The target is a DinB superfamily protein from Actinomycetes.

Target sequence: MADEKSTLLSFLHAQRAVVLAILDGLGEDALATAVLPSGWTPLGMVEHLGYAERHWFQEVVTGTADPVSWPDDDHEPLRTPRSPEVVFAFYREQCRRSDEIFAATPLSAPLKTPTPLTGDLRGVALHMIEETARHAGHLDVARELLDGRTGLGPR

Starting minibinder sequence: MSLSDEEIDELLEEMKKILKEGKKILKILRKGKKEFVKKNSDPKESEEAKKAYRKARFAYIEFKFAYDDLVAER

Predicted complex (target, then binder):
């Protein structure tokens, strides 16, 4: 029987997989193309999700975060000068670190960096599931606009 | 929970005001972070300044997505 902790992690893993699946097969130029008026790019969104993983599990839960190997960029909208290889590797590494922290921490554990959003790891995990799923929806729309691929998101 | 059209319009106006102020705050924090990092030899203090800016920027980005999504539904 799945317990609550393994169930939450399974939902988060599923949303991460959806993000990657939506972008599978896109070339570097398409990943760097903004197709919505808000101006973000698919690759910029993946980088953002990597920073979200880092923020919630490292900074909020543990109080500190591993250094990043590149300088902070101040882009609005979300964009990145980094290659897809570098960005996807960053995203996967942050996800790996999140899973380590999640495994090592009880769901009711208080947060090292307080946030008004929630008081414990359970809330952080729920929020990360929510945020990843929401942005997968944004990526679904962008994928359809980029190459006409349809019906790939949940209905 | 269903909002009326008038309630949605009022919410969008309040969110727009919040975004405008948030953007001003982000510009101030970015400038302060850049100046602090430029003059500072302590890597821990530089990282704390960057962390403070990223936290604010992250909140702004997510709020802007919520606003843009609500605009798109009208």
């Amino acid at each position: 029987m799945a317990d609550e902790k393994s169930t939450l992690l399974s939902f988060l893993h599923a949303q991460r997989a959806v993000v990657l699946a939506i972008l599978d097969g896109l070339g570097e130029d398409a990943l760097a193309t903004a197709v919505l008026p808000s101006g973000w790019t698919p690759l910029g969104m993946v980088e953002h999700l990597g920073y979200a993983e880092r923020h919630w599990f490292q900074e909020v839960v543990t109080g500190t975060a591993d250094p990043v190997s590149w300088p902070d960029d101040d882009h609005e909208p979300l964009r990145t000068p980094r290659s897809p290889e570098v960005v996807f590797a960053f995203y996967r590494e942050q996800c790996r670190r999140s899973d380590e922290i999640f495994a090592a921490t009880p769901l009711s554990a208080p947060l090292k960096t307080p946030t008004p959003l929630t008081g414990d790891l359970r809330g952080v995990a729920l929020h990360m599931i929510e945020e990843t799923a929401r942005h997968a929806g944004h990526l679904d729309v962008a994928r359809e606009l980029l190459d006409g691929r349809t019906g790939l998101g949940p209905r | 929970m269903s909002l009326s059209d008038e309630e949605i319009d009022e919410l969008l106006e309040e969110m727009k005001k919040i975004l405008k102020e948030g953007k001003k705050i982000l510009k101030i924090l970015r400038k302060g972070k850049k100046e602090f990092v430029k003059k500072n030899s302590d890597p821990k203090e530089s990282e704390e300044a960057k962390k403070a800016y990223r936290k604010a920027r992250f909140a702004y980005i997510e709020f802007k997505f919520a606003y843009d999504d609500l605009v798109a539904e009208r």

All structures and outcomes below are predictions from a model, and none has been checked by experiment.

The first mutant has arginine in place of Glu62, on the binder's second helix, and is inferior by the score to the starting design. Glu62 lies near the target's Glu131, so reversing its charge might seem helpful, yet the mutant cannot be placed reliably on the target. The target's Arg134 is also nearby and may repel an arginine. The starting design remains the reference, the best design so far.

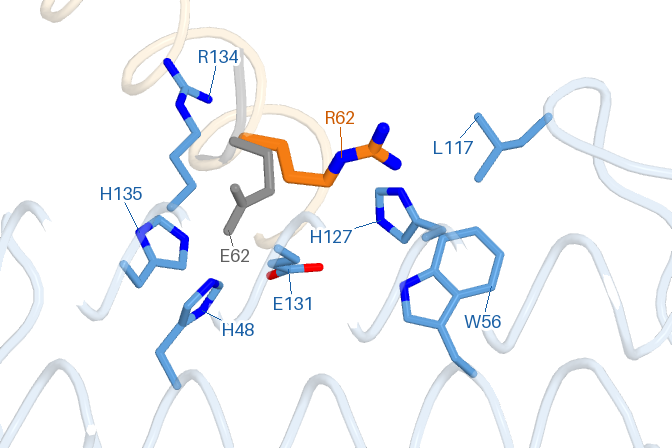
Arginine in place of Glu62, overlaid on the reference pose near the target's Glu131 and Arg134, with the old side chain gray, the new one orange and target residues blue. Throughout, dashed lines are the polar contacts of just the one model drawn; the discussion ignores those that don't recur across predictions.

The next mutant has lysine in place of Arg54, asparagine in place of Asp68 and tyrosine in place of Asp69. It is also inferior, with no dependable pose. In the reference, Arg54 forms a salt bridge with the target's Glu59, Asp68 grazes its Ser38, and Asp69 pairs with its Arg134 and hydrogen-bonds to its His138. Tyrosine cannot keep that charge pair, but the three effects cannot be separated.

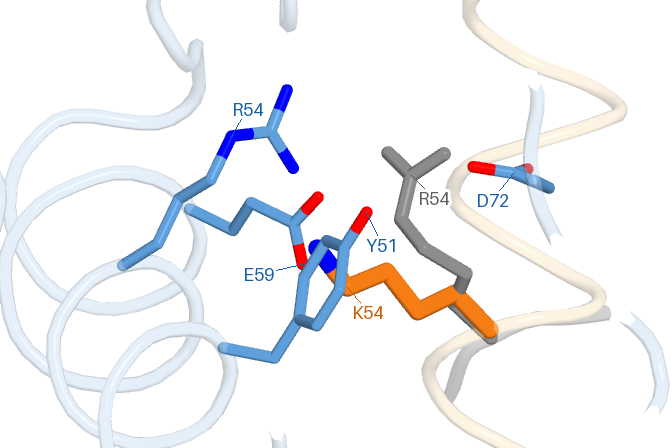
Lysine in place of Arg54, overlaid on the reference pose near the target's Tyr51, Glu59 and Asp72.

Histidine in place of Ile61 lowers the score as well. The isoleucine rests against the target's His48 and Leu78, whereas the mutant's position is uncertain. A flat, polar ring is probably a poor substitute for a branched hydrocarbon here.

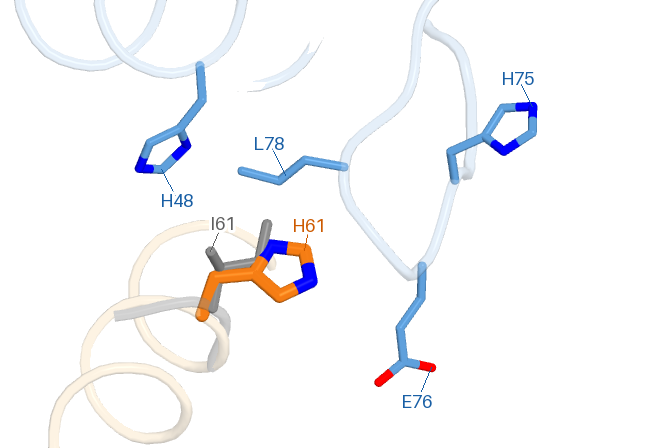
Histidine in place of Ile61, overlaid on the reference pose beside the target's His48 and Leu78.

With arginine in place of both Glu47 and Lys50, and leucine in place of Phe65, the design is superior by the score. Neither 47 nor 50 makes a lasting contact before or after. Leu65 keeps the phenylalanine's contacts with the target's Trp40, Met45, Leu78 and His138, giving up His135. The binder's Tyr60 and Lys64 now reach the target's Pro77 and Glu76, respectively. Leucine may let the helix settle better, and the added positive charge may suit this acidic target. All three swaps enter the reference.

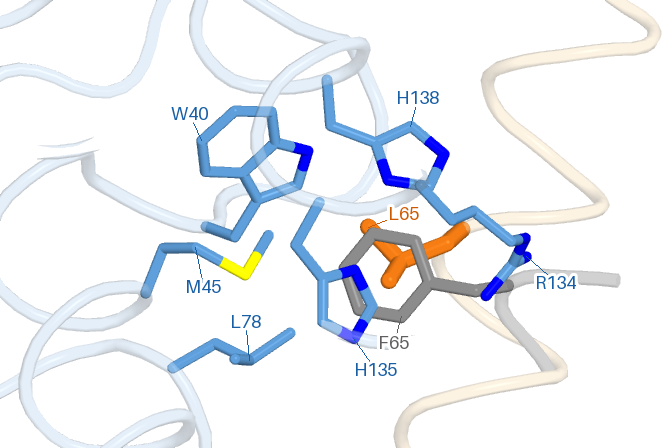
Leucine in place of Phe65, among the target's Trp40, Met45, Leu78 and His138.

Leucine in place of Lys51, histidine in place of Arg54 and aspartate in place of Leu65 give a far inferior mutant, for which no reliable pose emerges. Lys51 has no consistent partner in the reference, while Arg54 now hydrogen-bonds to the target's His55. Aspartate at 65 is a likely culprit, since it would put a charge in a largely hydrophobic pocket, though it is not tested alone.

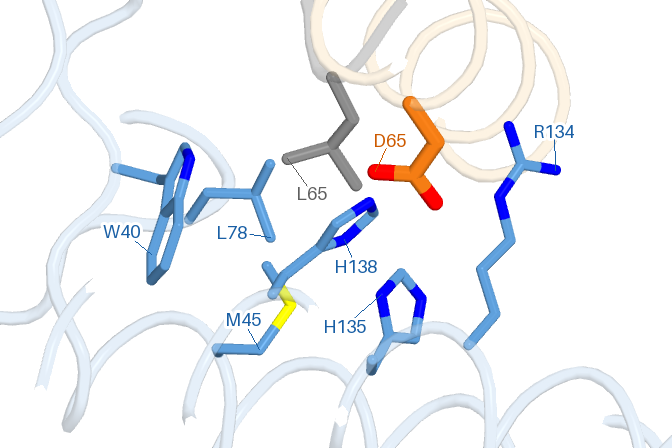
Aspartate in place of Leu65, with the target's Trp40, Met45, Leu78 and His138.

Another mutant combines alanine in place of Arg30, lysine in place of Arg57 and phenylalanine in place of Leu65. The score falls steeply, and the docking becomes uncertain. In the reference, Arg30 on the first helix brushes the target's Asp73 and Asp74, and Arg57 lies against its Pro77. The starting design accommodates Phe65, so its return alone is not an obvious explanation.

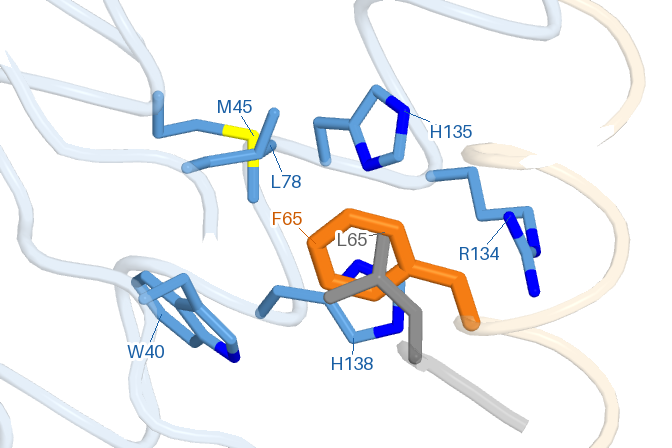
Phenylalanine in place of Leu65, with the target's Trp40, Met45, Leu78 and His138.

On its own, lysine in place of Arg57 is superior and is carried forward. It keeps the contact with the target's Pro77 and adds a salt bridge to Asp73 in the same acidic loop. The binder's Tyr53 also hydrogen-bonds to that aspartate, although Leu65 loses touch with the target's Leu78. The slimmer lysine seems to fit this loop better, which suggests that the preceding loss involves Ala30, Phe65 or the combination of swaps.

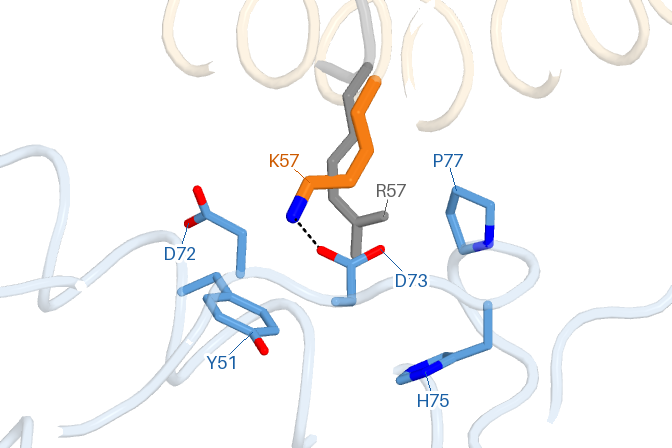
Lysine in place of Arg57, beside the target's Asp73 and Pro77.

Valine in place of Ala49 with arginine in place of Lys51 raises the score again, and both are kept. Position 49 stays out of the interface. Unlike the lysine, Arg51 engages the target, pairing with Glu59 and lying against Thr113, plausibly through its longer reach. At the target's acidic loop, the binder's Lys33 gains salt bridges to Asp73 and Asp74, while its Lys34 and Tyr53 each lose a polar contact.

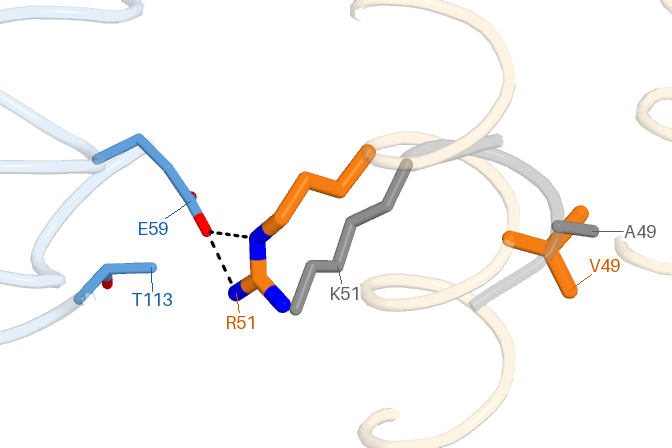
Arginine in place of Lys51 and valine in place of Ala49, with the target's Glu59 and Thr113.

A mutant with asparagine in place of Arg50 and serine in place of Asp68 is far inferior by the score. Either residue at 50 only skims the target's Pro67. Ser68 still hydrogen-bonds to the target's Ser38 and Trp40, but lacks the aspartate's bond to the Ser38 backbone and its close fit against that residue. The binder's Lys33 also parts from the target's Asp74. Both the thinner hydrogen-bond network and the positive charge lost at 50 could contribute.

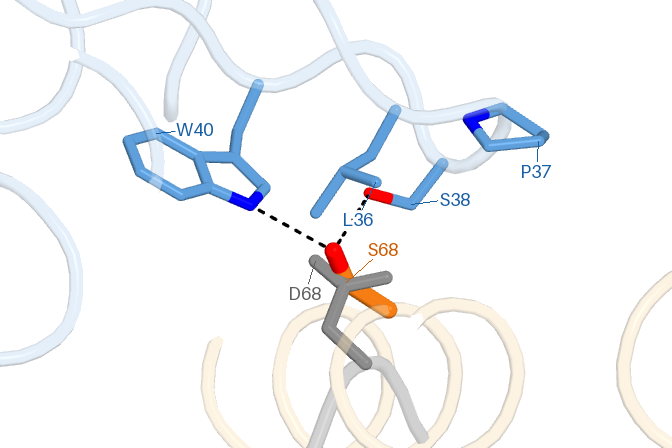
Serine in place of Asp68, next to the target's Ser38 and Trp40.

Phenylalanine in place of Lys23 and arginine in place of Tyr67 also produce a large drop. On the first helix, Phe23 lies along the target's His75, Glu76 and Pro77, but forfeits the salt bridge to Glu76. Arg67 hardly reaches the target's Pro37, against which the tyrosine sits. The binder's Lys33 trades the target's Asp73 and Asp74 for Asp72. The new aromatic contact apparently does not make up for these losses.

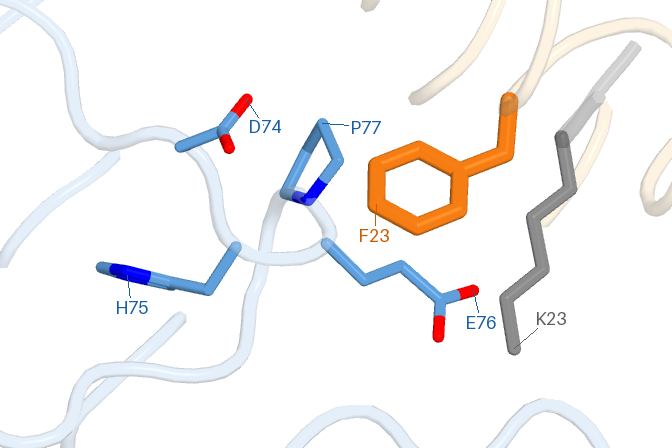
Phenylalanine in place of Lys23, alongside the target's His75, Glu76 and Pro77.

The next mutant carries valine in place of Lys55, aspartate in place of Glu62 and methionine in place of Lys64, and is superior by the score. Val55 makes slight contact with the target's His55. The shorter Asp62 holds the salt bridge that Glu62 by now makes with the target's Arg134, without crowding its Glu131. Met64 gives up polar bonds to the target's Ser38 and Glu76 and nestles against Ser38, Pro77 and Leu78. Reduced repulsion and added hydrophobic contact are both plausible causes, and all three swaps join the reference.

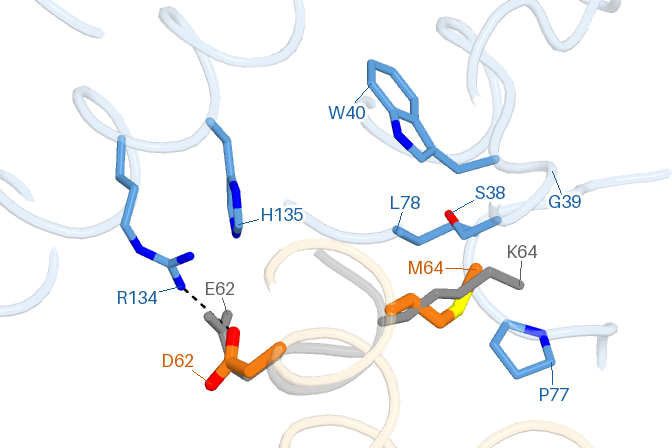
Methionine in place of Lys64 and aspartate in place of Glu62, with the target's Ser38, Pro77, Leu78 and Arg134.

Alanine in place of Lys33, glutamine in place of Arg51 and tyrosine in place of Lys57 together are inferior, and the binder shifts on the target. Each swap removes salt bridges: from 33 to the target's Asp72 and Asp74, from 51 to its Glu59, and from 57 to its Asp73. Ala33 instead meets the target's Trp70, Tyr57 meets its Pro71, Asp72 and Pro77, and Gln51 finds no steady partner. The binder's Arg30 takes over the bridges to Asp72 and Asp74, but this surface appears to prefer the fuller set of positive charges.

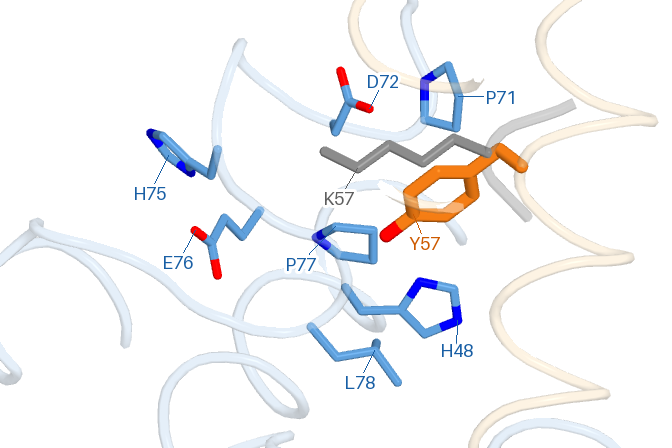
Tyrosine in place of Lys57, near the target's Pro71, Asp72 and Pro77.

With lysine in place of Tyr60 and glutamate in place of Asp62, the mutant again falls below the reference. Lys60 leaves the target's Pro77 to pair with Glu76, while the binder's Lys23 loses its own bridge to that glutamate, so one charge pair merely replaces another. Glu62 keeps the bridge to the target's Arg134 but brings back the close approach to Glu131. Either swap could account for the decline.

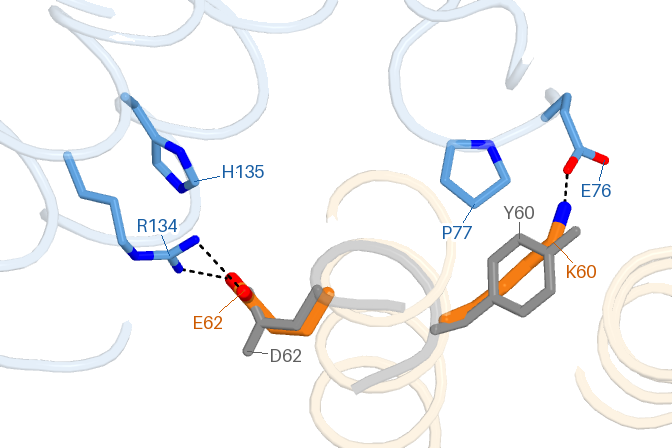
Glutamate in place of Asp62 and lysine in place of Tyr60, with the target's Glu76, Pro77 and Arg134.

Histidine in place of Asp68 is inferior by the score. The ring touches the target's Pro37 and Ser38 but makes none of the aspartate's hydrogen bonds to Ser38 and Trp40. This single swap supports the inference that the loop favors a compact hydrogen-bond acceptor over added bulk.

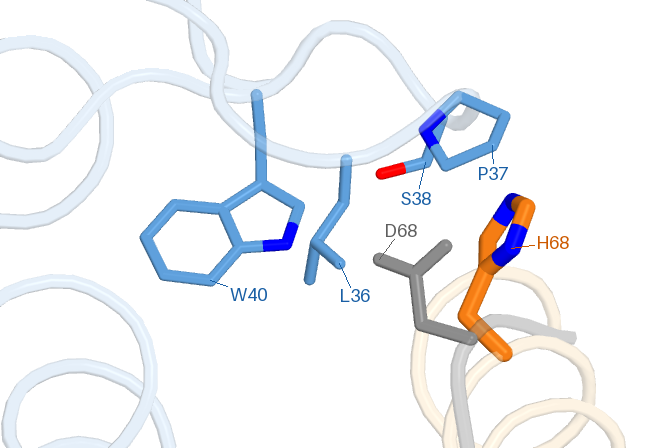
Histidine in place of Asp68, by the target's Pro37, Ser38 and Trp40.

Alanine in place of Val55 yields an inferior mutant too. The valine's light touch on the target's His55 disappears, as does the contact between the binder's Arg51 and that histidine. Valine may help position its neighbor, though such small changes explain the result only in part.

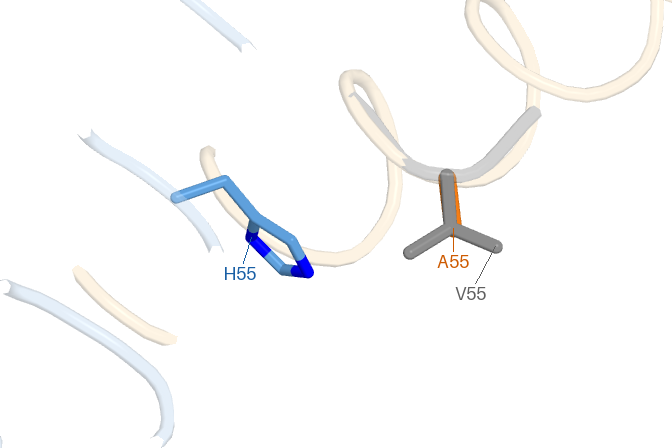
Alanine in place of Val55, opposite the target's His55.

Arginine in place of Tyr60 with glutamate in place of Leu65 is far inferior by the score. Like lysine before it, Arg60 takes the target's Glu76 as a partner at the expense of the binder's Lys23. Glu65 gains a salt bridge to the target's Arg134 and a hydrogen bond to its His135, but abandons Trp40, Met45 and Leu78. As with aspartate at 65, leaving this hydrophobic pocket unfilled is a likely cost.

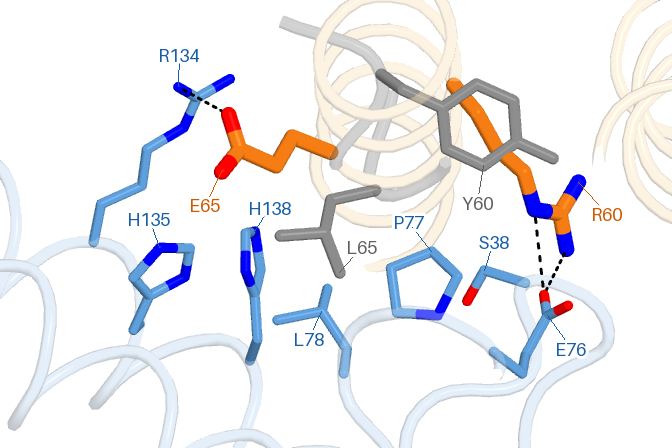
Glutamate in place of Leu65 and arginine in place of Tyr60, with the target's Glu76, Leu78, Arg134 and His135.

The best design overall is the reference that took up Val55, Asp62 and Met64. It also carries Arg47, Val49, Arg50, Arg51, Lys57 and Leu65, is far superior to the starting design by the score, and has a confidently predicted interface.

Final sequence: MSLSDEEIDELLEEMKKILKEGKKILKILRKGKKEFVKKNSDPKESREVRRAYRVAKFAYIDFMLAYDDLVAER

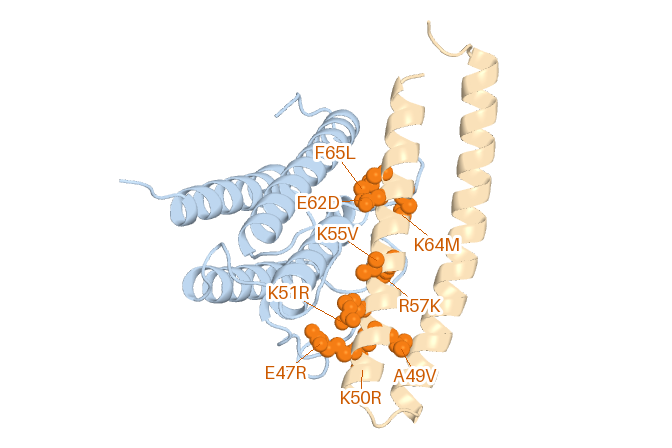
The final complex, with the target pale blue, the binder pale orange and side chains that differ from the start as orange spheres.

For this target, the predictions favor a hydrophobic center on the binder's second helix. Phe58 and Ile61 cover the target's His48, Met64 meets its Pro77 and Leu78, and Leu65 fills the pocket by its Trp40 and Met45. At the edges, Tyr60 and Tyr67 rest on the target's Pro77 and Pro37, respectively, and valine is preferred to alanine at 55.

Around this center, the models favor positive side chains: the binder's Lys23, Arg30, Lys33, Lys34, Arg50 and Lys57 face the target's acidic loop from Asp72 to Glu76, and its Arg47 and Arg51 face Glu59. Aspartate suits binder position 62, opposite the target's Arg134, and position 68, opposite its Ser38 and Trp40. The predictions argue against histidine at 61 or 68 and arginine at 62. Less firmly, since these swaps come in combinations, they also disfavor an acidic residue at 65, a positive residue at 60 that competes for Glu76, and trading the surrounding salt bridges for neutral contacts.